# Designing a minibinder for a strand and helix of the SETD2 SET domain

An exposed strand beside a helix poses a mixed chemical problem. A binder has to replace the water around the strand's polar backbone while also fitting the helix's nonpolar and charged side chains. Here that site lay on the SET domain of human SETD2, a histone-lysine N-methyltransferase, and the binder was an 89-residue miniprotein. The structures and the effects on binding described here all came from computation rather than experiment.

Target sequence: ADVEVILTEKKGWGLRAAKDLPSNTFVLEYCGEVLDHKEFKARVKEYARNKNIHYYFMALKNDEIIDATQKGNCSRFMNHSCEPNCETQKWTVNGQLRVGFFTTKLVPSGSELTFDYQ

Starting binder: MKITINLIRKKSGKYKIDVIVREGKNVNIMTIPMDTPEEQYTIFKLILEGFQGEDIEELEINVPPGPMKEKFIKLAKEFGVPEENIKVN

Computed backbone of the complex, before any changes:
Amino acid sequence: ADVEVILTEKKGWGLRAAKDLPSNTFVLEYCGEVLDHKEFKARVKEYARNKNIHYYFMALKNDEIIDATQKGNCSRFMNHSCEPNCETQKWTVNGQLRVGFFTTKLVPSGSELTFDYQ
Amino acid sequence: MKITINLIRKKSGKYKIDVIVREGKNVNIMTIPMDTPEEQYTIFKLILEGFQGEDIEELEINVPPGPMKEKFIKLAKEFGVPEENIKVN
């Protein structure tokens, strides 16, 4: 892909553009398990009993919640920004709904790719 | 276990819920961003329902000011959260 994982000066991981990325360019799939409401409730209960773990979900439209905790592809390395250059969009691949990160503006080569997690 | 649920309106204008679960020295955190206050209400309700039947020593709810405030407070009270444990921040 046109992105690369980097180790930042602060010793946290990040993602950066490997070349200029025009606006609305697919960056990376947001990998996670799509849950309905019943599954999400069960996960809240299960996760509350674990030890010293930080769990990440993402609420989507209506009845879908993504649990991104268990699967880290490169998307988990995308850092937060209050002025992000990426957003999530839904798209269909072979009849299956998926979530991808897409640029929202031109991202020059070498620039860090960011998303608003907060 | 001791639980804190923070209902937050972010500076970006979007929303999130942080669920902090403490058991002795252990801390688990669940972070759930979303786009709208209606989604925040729905997810908050699901979180409360997920904790039903658990042995909860303390449950604290931090509610943002604004138009959804009373709905969040009402829901927390329906779950049995004492009024002194529901705070507006």
């Amino acid at each position: 892909a046109d992105v690369e994982v980097i180790l930042t000066e602060k010793k946290g991981w990040g993602l950066r553009a490997a070349k200029d990325l025009p606006s609305n360019t697919f960056v990376l799939e947001y990998c996670g398990e799509v849950l309905d409401h019943k599954e999400f409730k069960a996960r809240v209960k299960e996760y509350a009993r674990n030890k010293n773990i930080h769990y990440y979900f993402m609420a989507l439209k209506n009845d879908e919640i993504i649990d991104a905790t268990q699967k880290g592809n490169c998307s988990r390395f995308m850092n937060h920004s209050c002025e992000p250059n990426c957003e999530t969009q839904k798209w269909t691949v072979n009849g299956q709904l998926r979530v991808g990160f897409f640029t929202t503006k031109l991202v020059p080569s070498g620039s860090e790719l960011t998303f608003d997690y907060q | 276990m001791k639980i804190t649920i923070n209902l937050i309106r972010k500076k970006s204008g979007k929303y999130k819920i942080d669920v902090i679960v403490r058991e002795g020295k252990n801390v688990n955190i669940m972070t759930i961003p979303m786009d709208t206050p209606e989604e925040q209400y729905t997810i908050f309700k699901l979180i409360l329902e997920g904790f039903q039947g658990e042995d909860i020593e303390e449950l604290e709810i931090n509610v943002p000011p604004g138009p959804m405030k009373e709905k969040f407070i009402k829901l927390a009270k329906e779950f049995g959260v004492p009024e002194e444990n529901i705070k507006v921040n």

In the starting model, the binder's third strand paired with target residues I53 to A59, and its first helix lay against the target helix spanning H37 to R49. Each trial was made on the running best.

## The paired strands and neighboring helix

Trial 1 made the replacement T31I in the binder's third strand, where threonine hydrogen-bonded to target H54 and paired with the backbone of target Y55 and F57. The modeled complex suggested that T31I did not appreciably change binding, so it was not kept. Isoleucine preserved the pairing and exchanged the H54 bond for contact with target Y56, possibly an even trade.

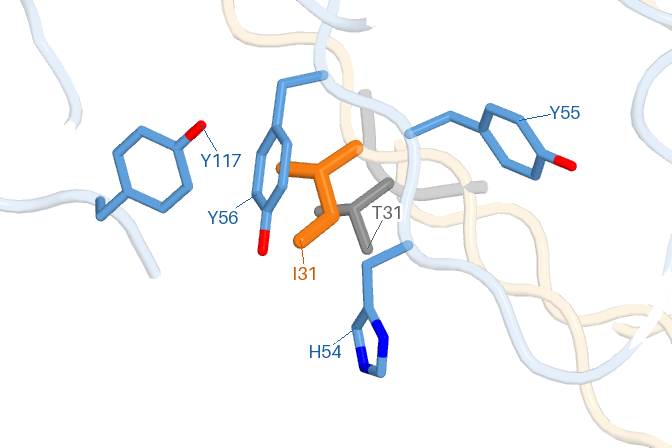
T31I beside target H54, Y55, Y56 and Y117, with the old side chain gray, the new one orange and target residues blue. Dashes in these pictures mark polar contacts in a single prediction; the text counts only contacts that most of the models share.

Trial 2 introduced G50Y in the binder's first helix, where glycine only grazed target K41 and K45. Predicted affinity was severely compromised, and the starting design remained the running best. The variant could not be placed reliably on the target, so its contacts were unknown. The ring was probably too large for the space between the helices.

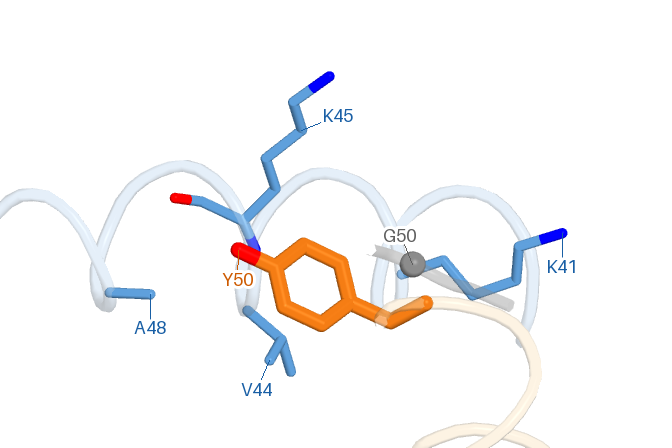
G50Y with target K41, V44, K45 and A48.

Trial 3 made I29T in the third strand, where isoleucine rested against target H54 and paired with the backbone of target I53 and Y55. I29T was predicted to be favorable for binding and entered the running best. Threonine kept those contacts and hydrogen-bonded to H54, while binder T31 gave up its own H54 bond and touched target Y56. Since the bond merely changed hands, it did not fully explain the gain. A purely aliphatic side chain may have been a poor neighbor for the histidine.

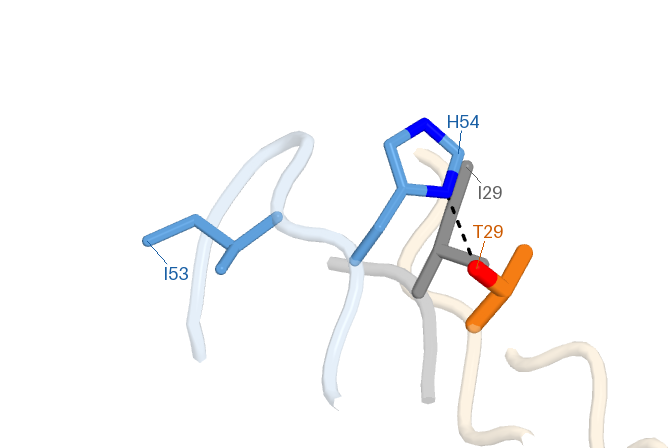
I29T beside target I53 and H54.

## Around the ends of the third strand

Trial 4 made D35E in a binder loop, where aspartate formed a salt bridge with target K90. The model suggested that binding was about the same as for the running best, and D35 stayed. The longer glutamate reached target K61 instead, so one salt bridge apparently stood in for another.

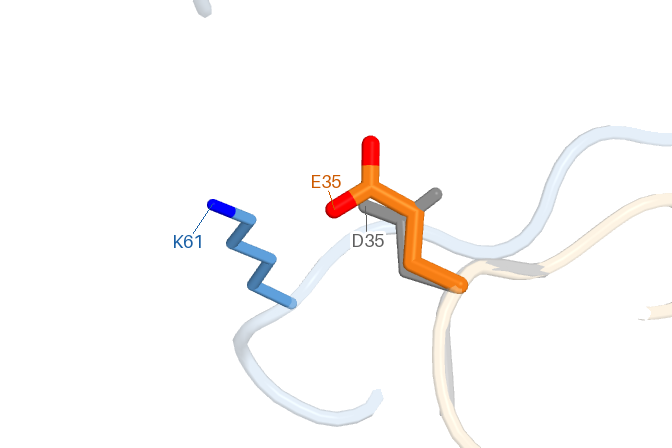
D35E near target K61, with the old binder laid onto the new pose.

Trial 5 introduced N28Q in the third strand. The asparagine hydrogen-bonded to the backbone of target Y47, A48, N50, N52 and I53 and lay against target N50 and K51. Computed affinity was conserved, and the replacement was not adopted. Of those bonds, glutamine retained only the ones to A48 and N50, suggesting that the full network was dispensable.

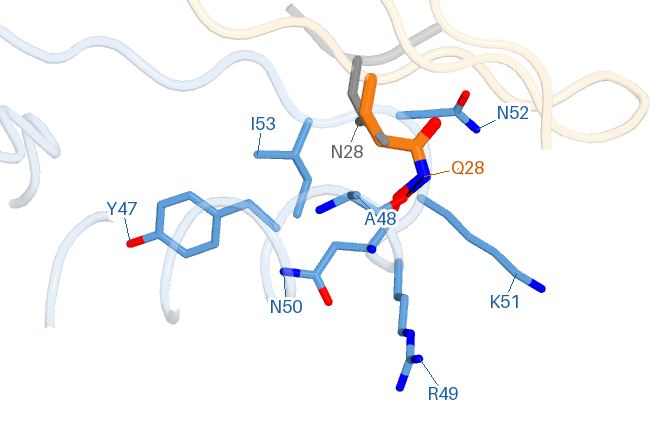
N28Q among target residues Y47 through I53.

Trial 6 combined V21I in the second strand with N26D in the third. Valine touched target A48, while asparagine touched target K51 and hydrogen-bonded to target N52. The pair was neutral for predicted binding and was not carried forward. Isoleucine still met A48, and aspartate still engaged K51 and N52, so these similarly shaped residues seemed to do much the same jobs.

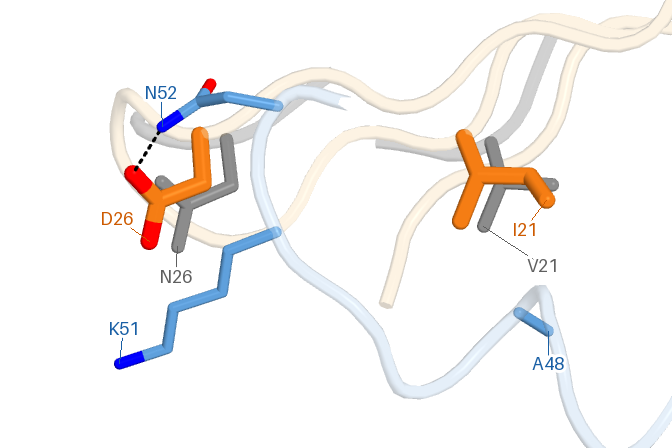
V21I and N26D with target A48, K51 and N52.

Trial 7 made M1I at the binder's N-terminus, which only brushed target A48. The modeled complex indicated no real change in binding, and M1 remained. Isoleucine made no lasting contact with the target, consistent with a position that contributed little.

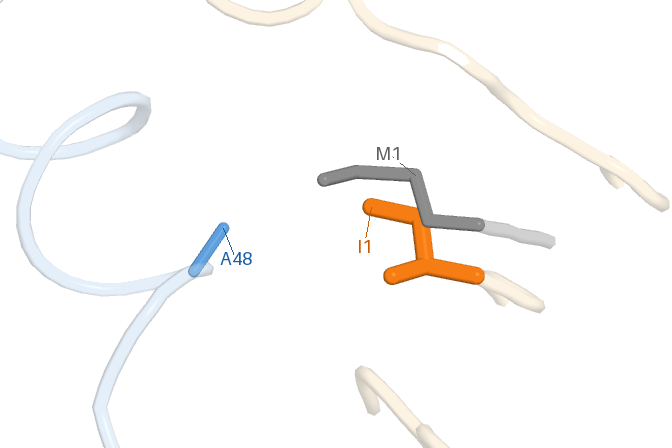
M1I near target A48.

## Along the strand pairing and its flank

Trial 8 introduced P33N at the end of the third strand, where proline leaned on target M58 and shared a backbone hydrogen bond with target A59. Predicted affinity improved slightly, and P33N joined the running best. Asparagine lost the M58 contact but added a backbone bond to target F57, and binder I32 now reached target F40. Proline lacks a backbone NH, so supplying one probably extended the strand pairing.

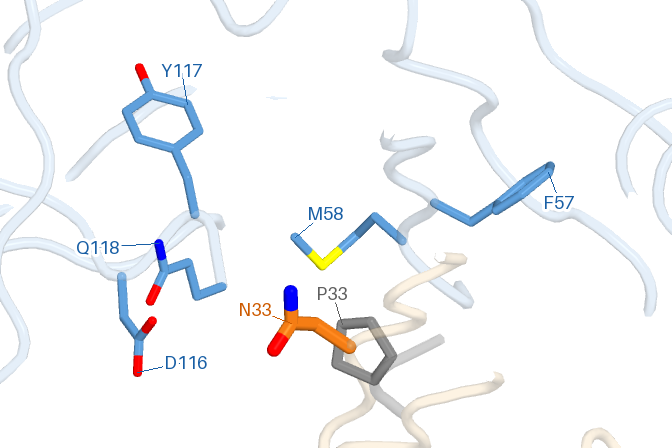
P33N with target F57, M58, D116, Y117 and Q118.

Trial 9 made T29H, replacing the threonine that touched and hydrogen-bonded to target H54. T29H was computed to be neutral for binding, so T29 stayed. Histidine kept the backbone pairing and lay against H54 without bonding to it, which implied that the side-chain hydrogen bond was not essential.

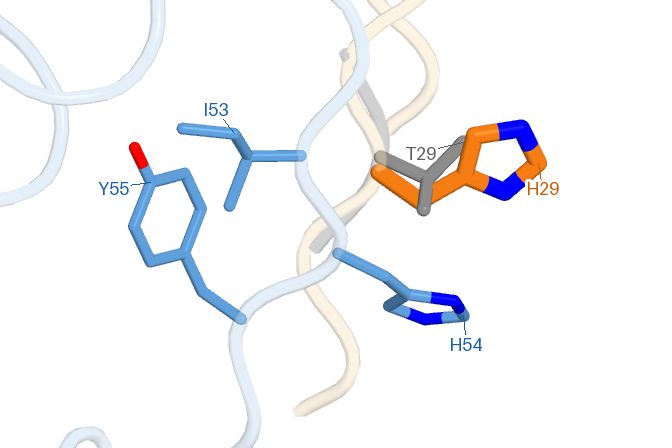
T29H beside target I53, H54 and Y55.

Trial 10 made T29W, exchanging the same threonine beside target H54 for a much larger residue. The model suggested that binding matched the running best, which was retained. Tryptophan also preserved the pairing and the H54 contact. The position evidently had room, and a polar group, which threonine, histidine and tryptophan have and isoleucine lacks, may have mattered more than size.

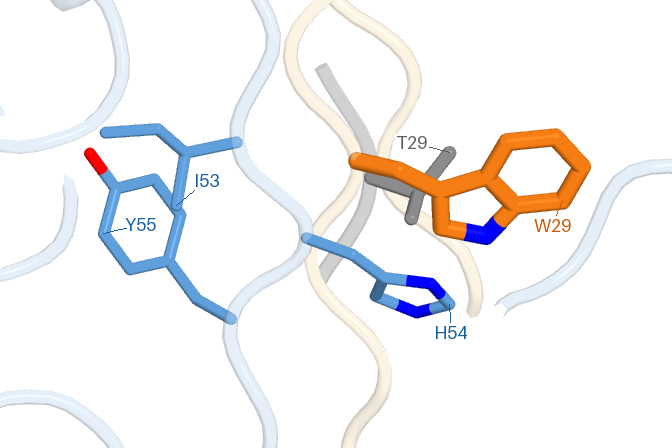
T29W beside target I53, H54 and Y55.

Trial 11 introduced N33T, where asparagine held target F57 and A59 through its backbone. Expected affinity was conserved, and N33 was kept. Threonine made the same bonds, supporting the inference that this position worked through its main chain.

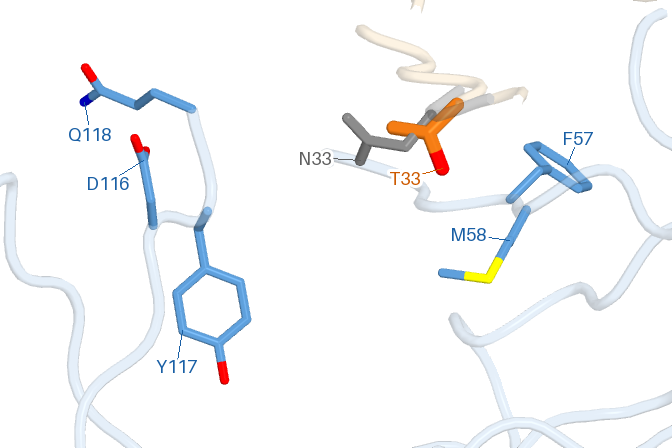
N33T with target F57, M58, D116, Y117 and Q118.

Trial 12 made K10I in the binder's first strand, where lysine had only marginal contact with target D116. K10I was neutral for modeled binding and was set aside. Isoleucine settled against target D116 and Y117, and binder K16 also reached Y117. These contacts near the end of the target chain may have been too peripheral to matter.

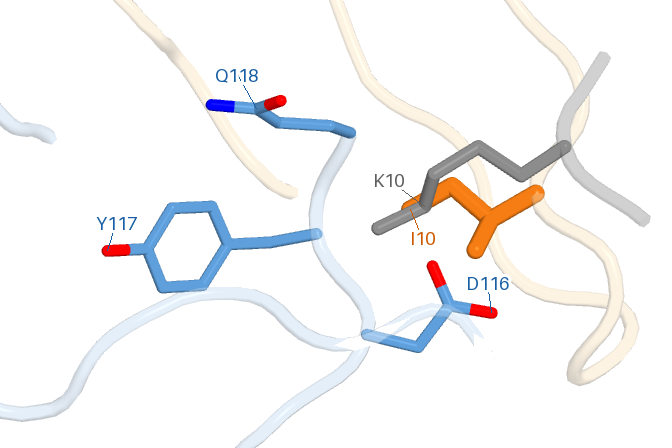
K10I near target D116, Y117 and Q118.

## Where the target's helix meets its strand

Trial 13 combined N28T in the third strand with G50A in the first helix. Asparagine bonded to the target backbone at Y47, A48 and N50 through I53, while glycine scarcely reached target K41 and K45. The modeled complex suggested that the pair tightened binding, and both entered the running best.

Threonine kept bonds to the backbone of target N50, N52 and I53 and touched target Y55, while alanine nestled against target K41 and V44. A methyl group may have filled a gap too small for tyrosine, and β-branched threonine generally suits a strand. Neither replacement was tried alone, so the credit could not be divided.

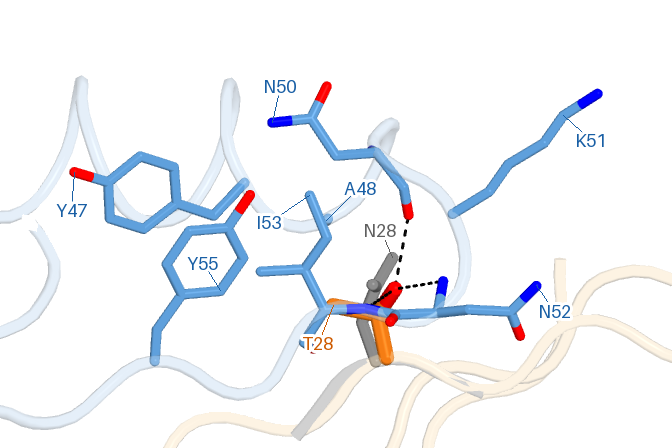
N28T among target Y47, A48, N50 through I53, and Y55.

Trial 14 introduced I32Y in the third strand, where isoleucine sat against target F40 and F57. Predicted affinity was compromised, and I32 stayed. Tyrosine touched the same rings, but binder I43 lost contact with target F40, and binder T28 lost its bond to target I53. The larger, more polar side chain probably crowded this nonpolar cluster.

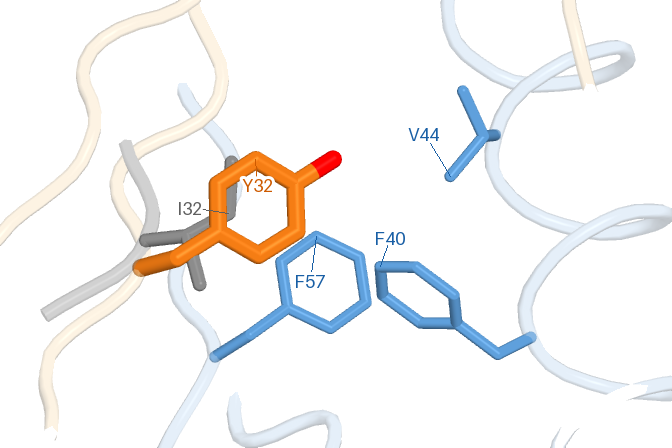
I32Y with target F40, V44 and F57.

Trial 15 combined N26W and M30Y in the third strand. Asparagine touched target K51 and N52 and hydrogen-bonded to the latter, while methionine lay among target V44, Y47, A48, Y55 and F57. The pair was predicted to be unfavorable for binding and was dropped.

Tryptophan lost the N52 bond. Tyrosine bonded to the backbone of V44 and A48 but no longer fitted against A48 or F57. A rigid ring may have filled this pocket less well than flexible methionine, although either replacement could have caused the loss.

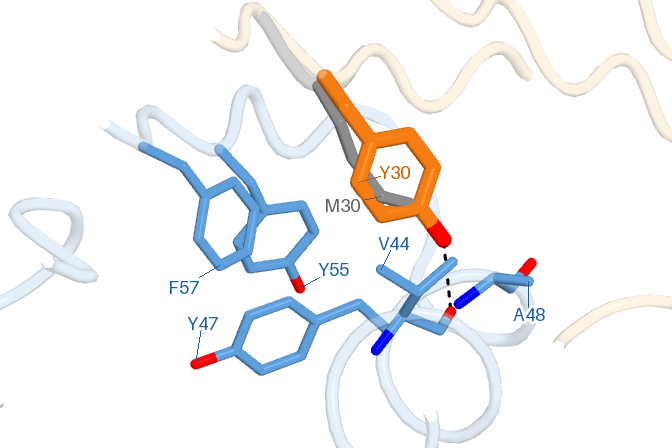
M30Y among target V44, Y47, A48, Y55 and F57.

Trial 16 made N33E, where asparagine paired with the backbone of target F57 and A59. The model suggested essentially unchanged binding, and the replacement was not kept. Glutamate preserved the pairing and hydrogen-bonded to target Y56, while binder D35 lost its salt bridge to target K90. Again the backbone seemed to count for more than the side chain.

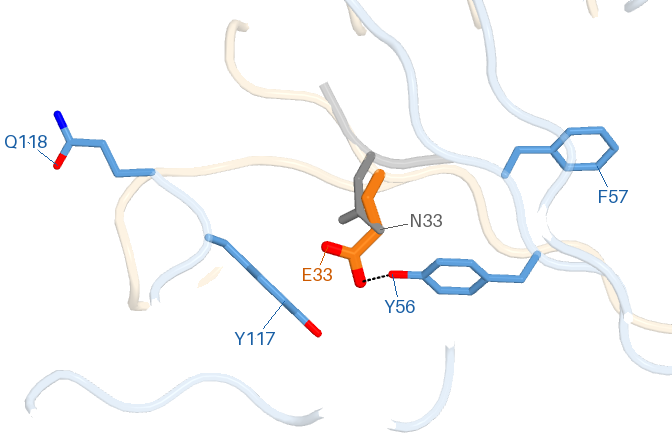
N33E with target Y56, F57, Y117 and Q118.

## The whole interface

The overall best design carried N28T, I29T, P33N and G50A. It was predicted to bind far better than the starting design, with moderate confidence in the modeled interface.

Final binder: MKITINLIRKKSGKYKIDVIVREGKNVTTMTINMDTPEEQYTIFKLILEAFQGEDIEELEINVPPGPMKEKFIKLAKEFGVPEENIKVN

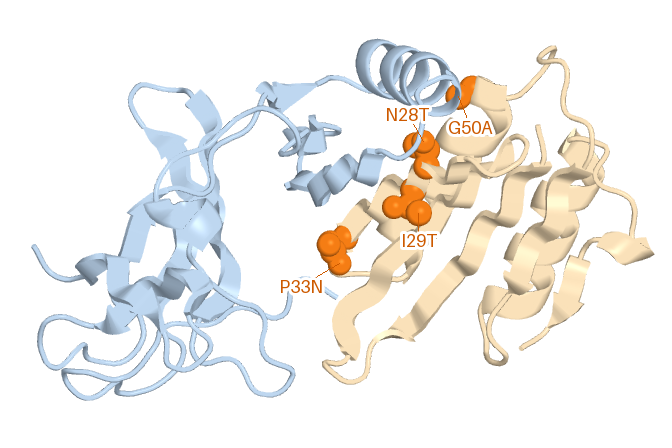
The whole final complex, with the target pale blue, the binder pale orange and side chains that differ from the start as orange spheres.

The predictions favored a binder whose residues 27 to 33 paired with the target backbone from N52 to A59. Binder position 33 did slightly better with a backbone NH, whether from asparagine, threonine or glutamate. At position 29, beside target H54, threonine was preferred to isoleucine, and histidine or tryptophan served about as well. Threonine at 28 and alanine at 50 were favored as a pair.

In the model, binder M30, I32, I43, L46, I47 and F51 covered the nonpolar surface around target F40, V44, A48 and F57. At the rim, binder D35, E49 and E54 formed salt bridges with target K90, K41, and K45 and R49, respectively, though most of these core and rim positions were never varied. The predictions favored keeping a compact, nonpolar fit in the core, and avoiding tyrosine at binder position 32, the combination of N26W and M30Y, and above all tyrosine at 50.